Designing a minibinder for an FG-GAP repeat protein

The binder covers a stretch of strands and loops on an FG-GAP repeat protein from Prevotellaceae, a surface that mixes aromatic side chains with lysines and arginines. The binder itself is a helical protein of 86 residues. All structures and outcomes here come from computation, and none is measured in the lab.

Target sequence: MQYEWGRGGLSFADEDKVNDSTTPQDPHPNTTMTNAFRTYGWLAITALWPTGNIAAQTFAIETVNDSLNYLTLKTDSTTDRWTLAYPVYRLETGDVDGDGRTEALVGVIKSTRFYPQRGRRLFVFKNYKNRVRSMWMGSKLGGILQDFRFVNGVVRSLETTTSGRYVVAEYRWQGFGFEFVRFLVVKVGRKEALKVFNQ

Starting binder: QFEWLEFEDYKENMYELIELFVTSDDEEEKQEYMKLLERIFKYFMKHFDNSRINFKDFIREAFAEFFPKAGDKFFDELLKLFDLFF

Each mutant is made from the working design, the best binder so far, and compared with it. Edits always refer to binder residues.

Would E65K make the binder better? E65, in the third helix, forms a salt bridge with target R113. Probably not; predicted binding looks unchanged. The lysine finds no steady partner, but the binder shifts and its L5 gains contact with target W136 and F178. The bridge seems dispensable here, and E65 stays.

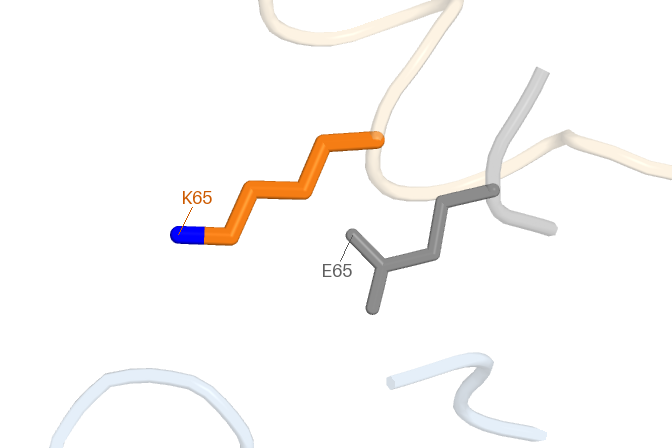
E65K, with the old binder laid onto the new pose and no target residue near enough to draw; close-ups show old side chains in gray, new ones in orange and target residues in blue. Only one of the repeated predictions is pictured each time, with dashes for its possible hydrogen bonds; some don't hold up in repeat predictions, and the text doesn't count them.

Does L20I compromise predicted binding? L20, in the first helix, only grazes target W82 and S134. No, the mutant is predicted to match the working design. Isoleucine brushes target R133 and S134 instead, so one marginal hydrophobic contact seems to replace another. The edit is set aside.

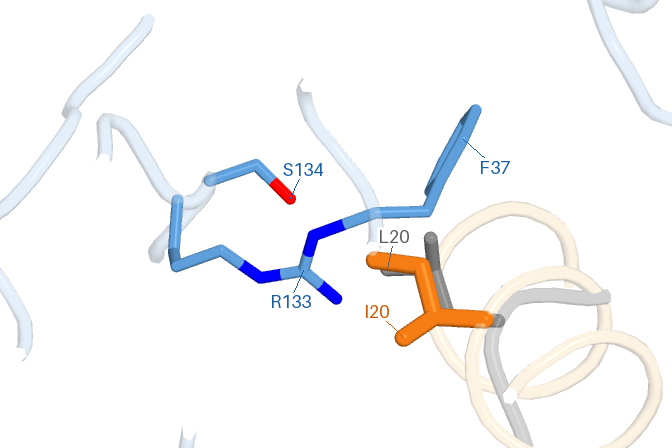
L20I near target F37, R133 and S134, with the old binder laid onto the new pose.

Is the mutant with E12Y and E65Y expected to hold the target more tightly? E12, in the first helix, lies against target T112, R113 and F114 and hydrogen-bonds to the backbone of the latter two, while E65 pairs with R113. Seemingly not; its predicted grip loosens, and it is dropped. No reliable pose emerges. Since position 65 tolerates lysine, suspicion falls on the bulky ring at 12, which cannot reproduce a carboxylate's hydrogen bonds, though neither tyrosine is tested alone.

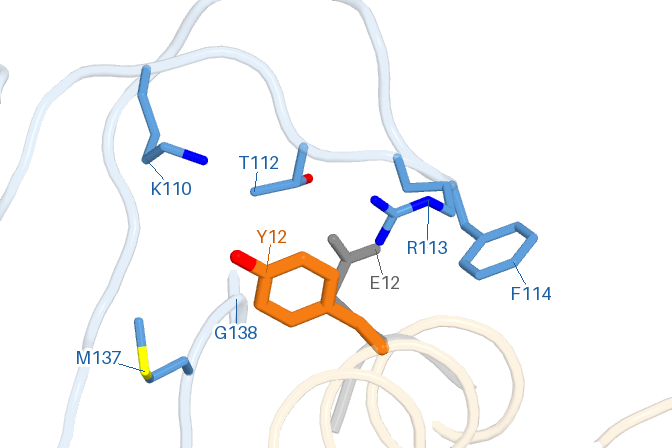
E12Y laid onto the earlier pose, near target T112, R113, F114 and M137.

Is a mutant with Q1Y, D9S, N13D and E28F predicted to bind better or worse? Q1 has no steady contact. In the first helix, D9 hydrogen-bonds to target S139 and N13 to the backbone of target M137, and both touch target W136. E28, in the second helix, pairs with target K129. Worse; predicted binding drops, and the edits are discarded. The model cannot place this mutant with confidence. Disturbing several polar contacts at once may be responsible.

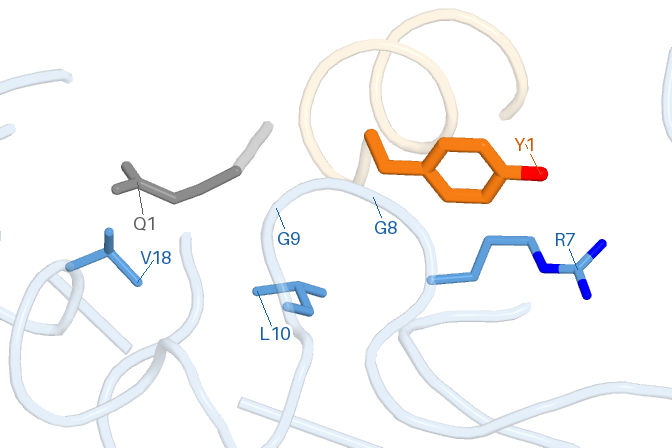
Q1Y laid onto the earlier pose, near target R7, G8, G9 and L10.

After L5N and E8I, does the modelled binder attach better? L5, in the N-terminal loop, makes a backbone hydrogen bond to target Y115, and E8 rests on target F114 and Y115. No, it is expected to attach about as before. I8 covers the same rings, while N5 hardly reaches Y115. Binder F2 gains contact with target G142, G143 and F183, and binder N13 loses its packing against target M137. These changes may cancel, and the working design stands.

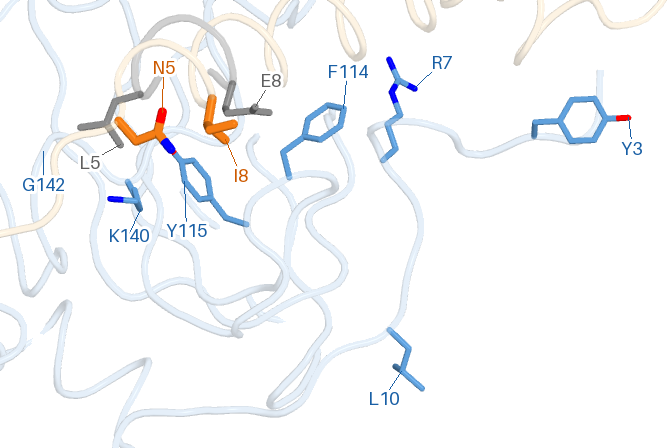
L5N and E8I, with target F114, Y115, K140 and G142.

Would F2E, K11H, E28A and E32Q together improve the binder? F2 skims target F180, K11 leans on target F114, E28 pairs with target K129, and E32 touches target Y128. Probably not; the prediction looks worse, with no dependable pose. Removing two acids from the second helix, which faces a basic patch, could explain it, as could charging the aromatic position 2. None is kept.

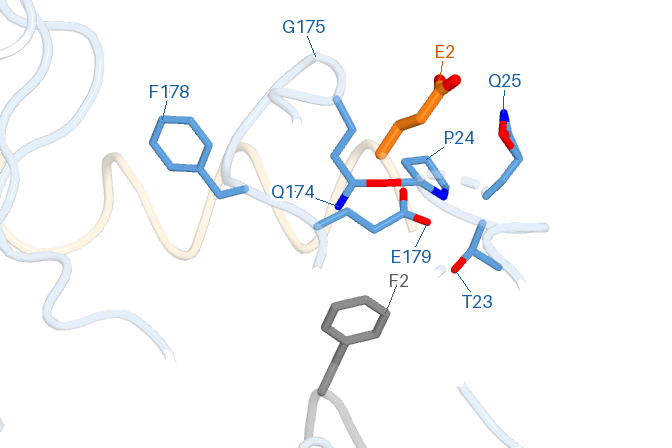
F2E laid onto the earlier pose, near target Q174, G175, F178 and E179.

Does E8Q compromise computed binding? E8 lies at the start of the first helix, against target F114 and Y115. No, predicted binding is on a par with the working design. Glutamine touches the same rings, as isoleucine did, which suggests that this contact needs no charge. Binder W4 gains hydrogen bonds to target E159 and Y171, while binder F66 leaves target R113. E8 remains.

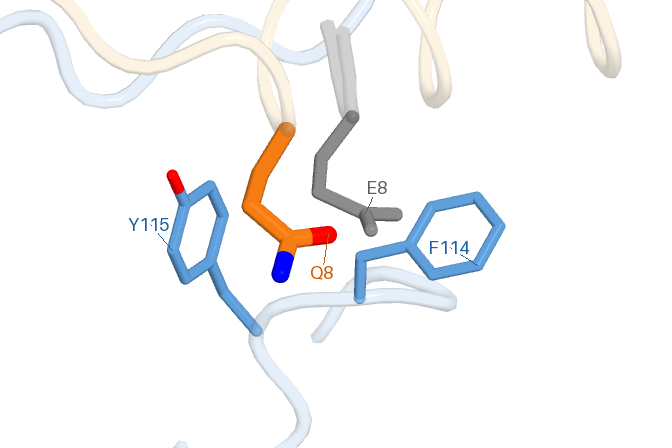
E8Q beside target F114 and Y115.

Is the E29K mutant predicted to hold on more tightly? E29, in the second helix, touches target Y128 and forms a salt bridge with target R133. Seemingly not; the computed grip weakens, and no trustworthy pose is found. This single edit puts a positive charge near target K129, R131 and R133, probably turning attraction into repulsion. The acid stays.

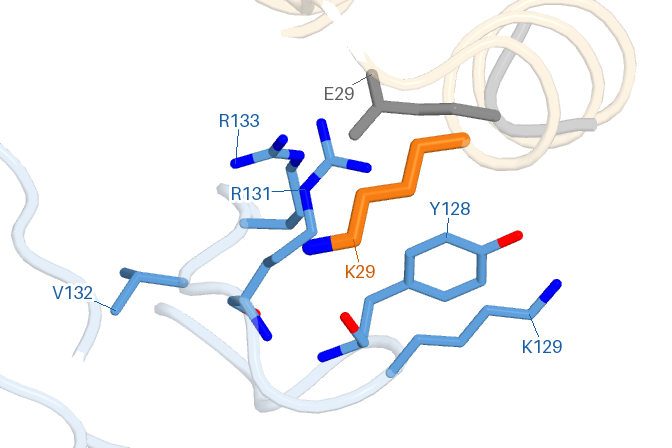
E29K laid onto the earlier pose, near target Y128, K129, R131 and R133.

Is the R39L mutant expected to bind better or worse? R39, further along the second helix, just brushes target G175. Better; predicted binding improves, and this becomes the working design. Leucine settles against target F176, whose ring plausibly prefers a compact hydrophobic neighbor to a charged one. As the pose shifts, binder Y43 also reaches F176 and binder F2 meets target F183, although a few other contacts lapse.

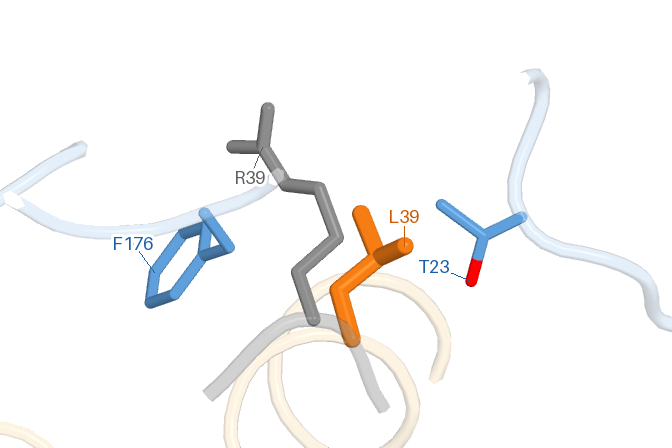
R39L near target T23 and F176, with the old binder laid onto the new pose.

With E12D and L36F, does the modelled binder attach better than before? E12 grips the backbone of target R113 and F114, and L36, in the second helix, rests on target F176. Yes, it is predicted to attach better, and both edits carry forward. The shorter D12 keeps those backbone bonds, adds a hydrogen bond to target T112 and touches target S139. F36 makes only glancing contacts, while binder W4 gains packing against target Y171, F180 and F183. A closer fit of aspartate to the loop is a plausible reason, but the edits are not separated.

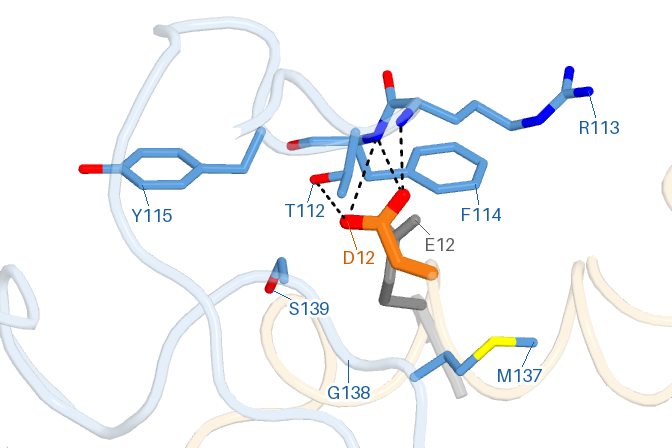
E12D among target T112, R113, F114, Y115 and S139, with the old binder laid onto the new pose.

Would E3D, E28I, E32D and L39F make the binder better? E3 has no steady partner, E28 and E32 form salt bridges with target K129 and K126 respectively, and L39 sits against target F176. Probably not; the prediction looks far worse, and the mutant is rejected. Both bridges vanish, with D32 hydrogen-bonding to target Y128 instead, and F39 slips off F176. Binder D26 and E29 also lose their bridges to target R131. The second helix appears to lose charge pairing and hydrophobic support together.

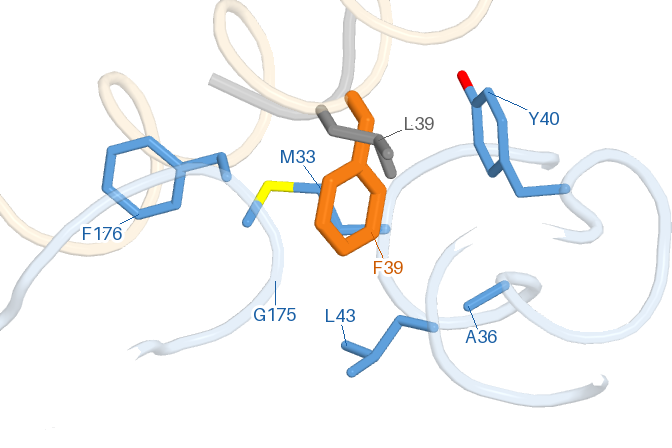
L39F near target Y40, L43, G175 and F176, with the old binder laid onto the new pose.

Does I40E compromise modelled binding? I40, in the second helix, also presses on target F176. Yes, binding is predicted to suffer, so isoleucine stays. Glutamate scarcely touches the ring, binder Y10 loses its contact with target W136 and its bond to the backbone of target F178, and binder D26 parts from target R131. A charge in this hydrophobic cluster probably unseats the surrounding interface.

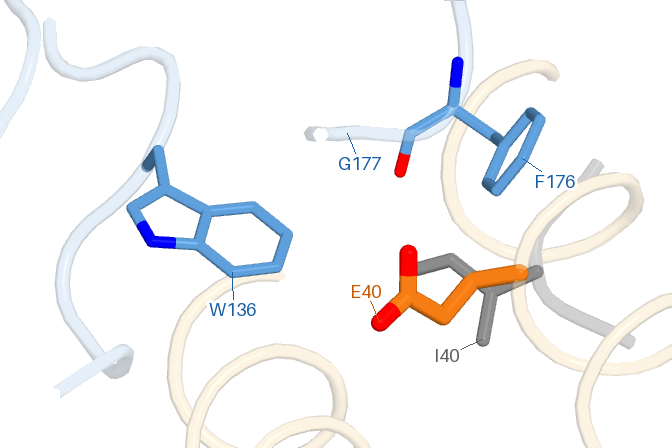
I40E near target W136, F176 and G177, with the old binder laid onto the new pose.

Is the mutant with L5N, D9A, L17H and E29D expected to hold on more tightly? By now L5 lies against target L141, Y171 and E179, D9 pairs with target K140, and E29 bridges target R131 and R133. L17, in the first helix, has no steady contact. Seemingly yes; the predicted grip tightens, and this becomes the working design. H17 hydrogen-bonds to target S134, and D29 keeps the R131 bridge. N5 and A9 give up most of the old contacts, but the binder's N-terminus rearranges: F2 meets target F180, W4 meets target L141, and E3 bonds backbone to backbone with target G142. These gains may outweigh the losses, though no one edit can take the credit.

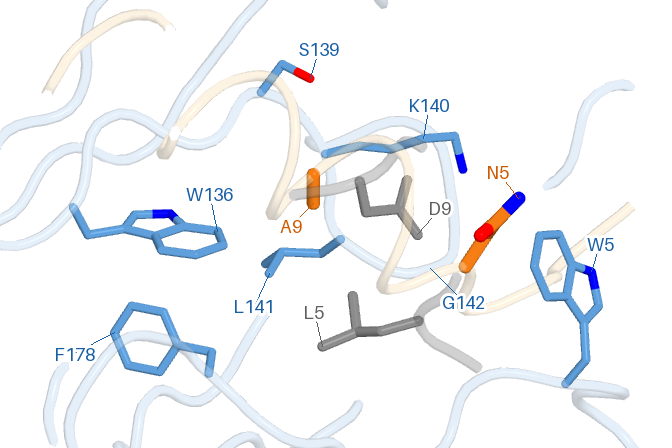
D9A and L5N, with target W136, S139, K140, L141 and G142.

Is a mutant with E19K and K35E predicted to bind better or worse? Neither E19, in the first helix, nor K35, in the second, has a steady target contact. Better; predicted binding rises, and both edits are adopted. The new residues have no steady contact either, and the shifted pose even loses a few, including the bond from binder H17 to the backbone of target S134. The contacts do not explain this gain.

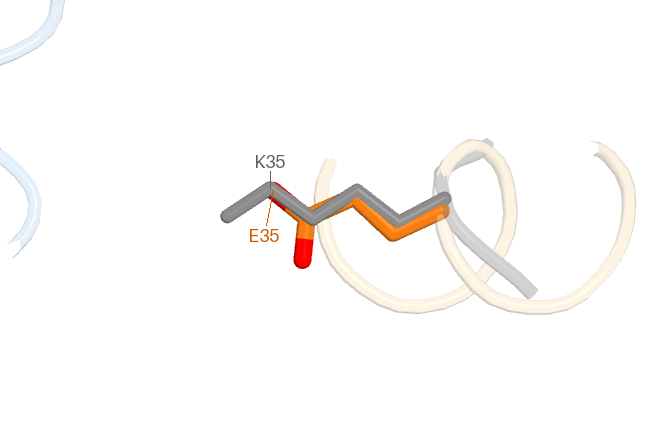
K35E, with the old binder laid onto the new pose and no target residue near enough to draw.

After Q1G, F2Q, E65H and F74L, is the binder expected to attach better? Q1 makes a backbone hydrogen bond to target T162, and F2 nestles among target G142, G143, E159, V167, F180 and F183. E65 pairs with target R113, and F74, in the fourth helix, covers target Y3 and W5. No, it is predicted to attach far less well, and the edits are dropped. G1 and L74 have no steady contacts, Q2 retains only V167 and F183, and H65 touches R113 without a salt bridge. Binder E3 also loses its bond to target G142. The loss of two aromatic anchors is a likely cause, though the edits are tested only together.

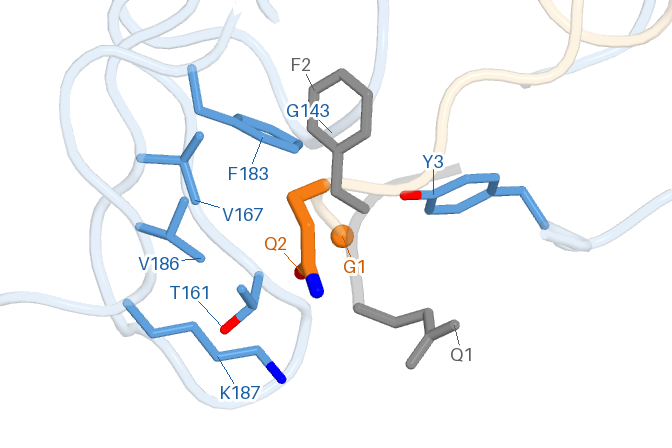
F2Q and Q1G, with target G143, T161, V167 and F183.

The best design overall carries L5N, D9A, E12D, L17H, E19K, E29D, K35E, L36F and R39L. Its interface is modelled with confidence, and its predicted binding is far better than that of the starting binder.

Final binder: QFEWNEFEAYKDNMYEHIKLFVTSDDEEDKQEYMEFLELIFKYFMKHFDNSRINFKDFIREAFAEFFPKAGDKFFDELLKLFDLFF

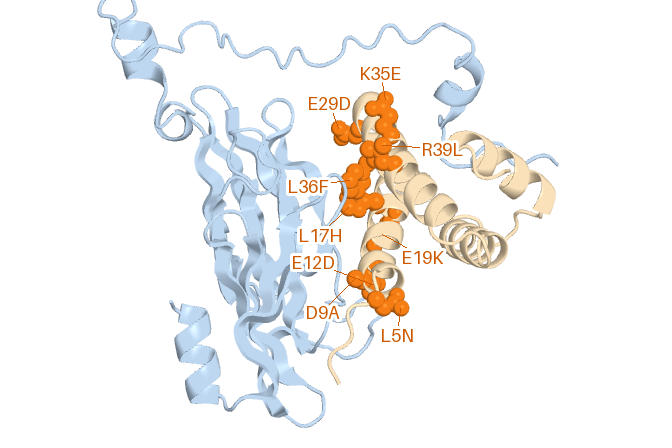
The final complex, with the target in pale blue, the binder in pale orange and side chains that differ from the start as orange spheres.

The predictions favor a binder that meets the target's basic patch of K126, K129, R131 and R133 with acids at positions 26, 28, 29 and 32. Around target F176 they favor hydrophobic side chains, with leucine over arginine at 39 and isoleucine over glutamate at 40, supported by binder Y10, F36 and Y43. These single edits, together with E29K, give the clearest evidence.

Support from combined edits and modelled contacts favors a small acid at 12 to hydrogen-bond with the target loop from T112 to Y115, and a polar side chain at 17 beside target S134. It also favors aromatic rings at 2 and 4, near target F180, and at 74, against target Y3 and W5. Positions 8, 20 and 65 seem to tolerate some change. The predictions argue against a positive charge at 29 or charges beside target F176, and more tentatively against a bulky residue at 12, stripping acids from the second helix or removing the aromatic anchors.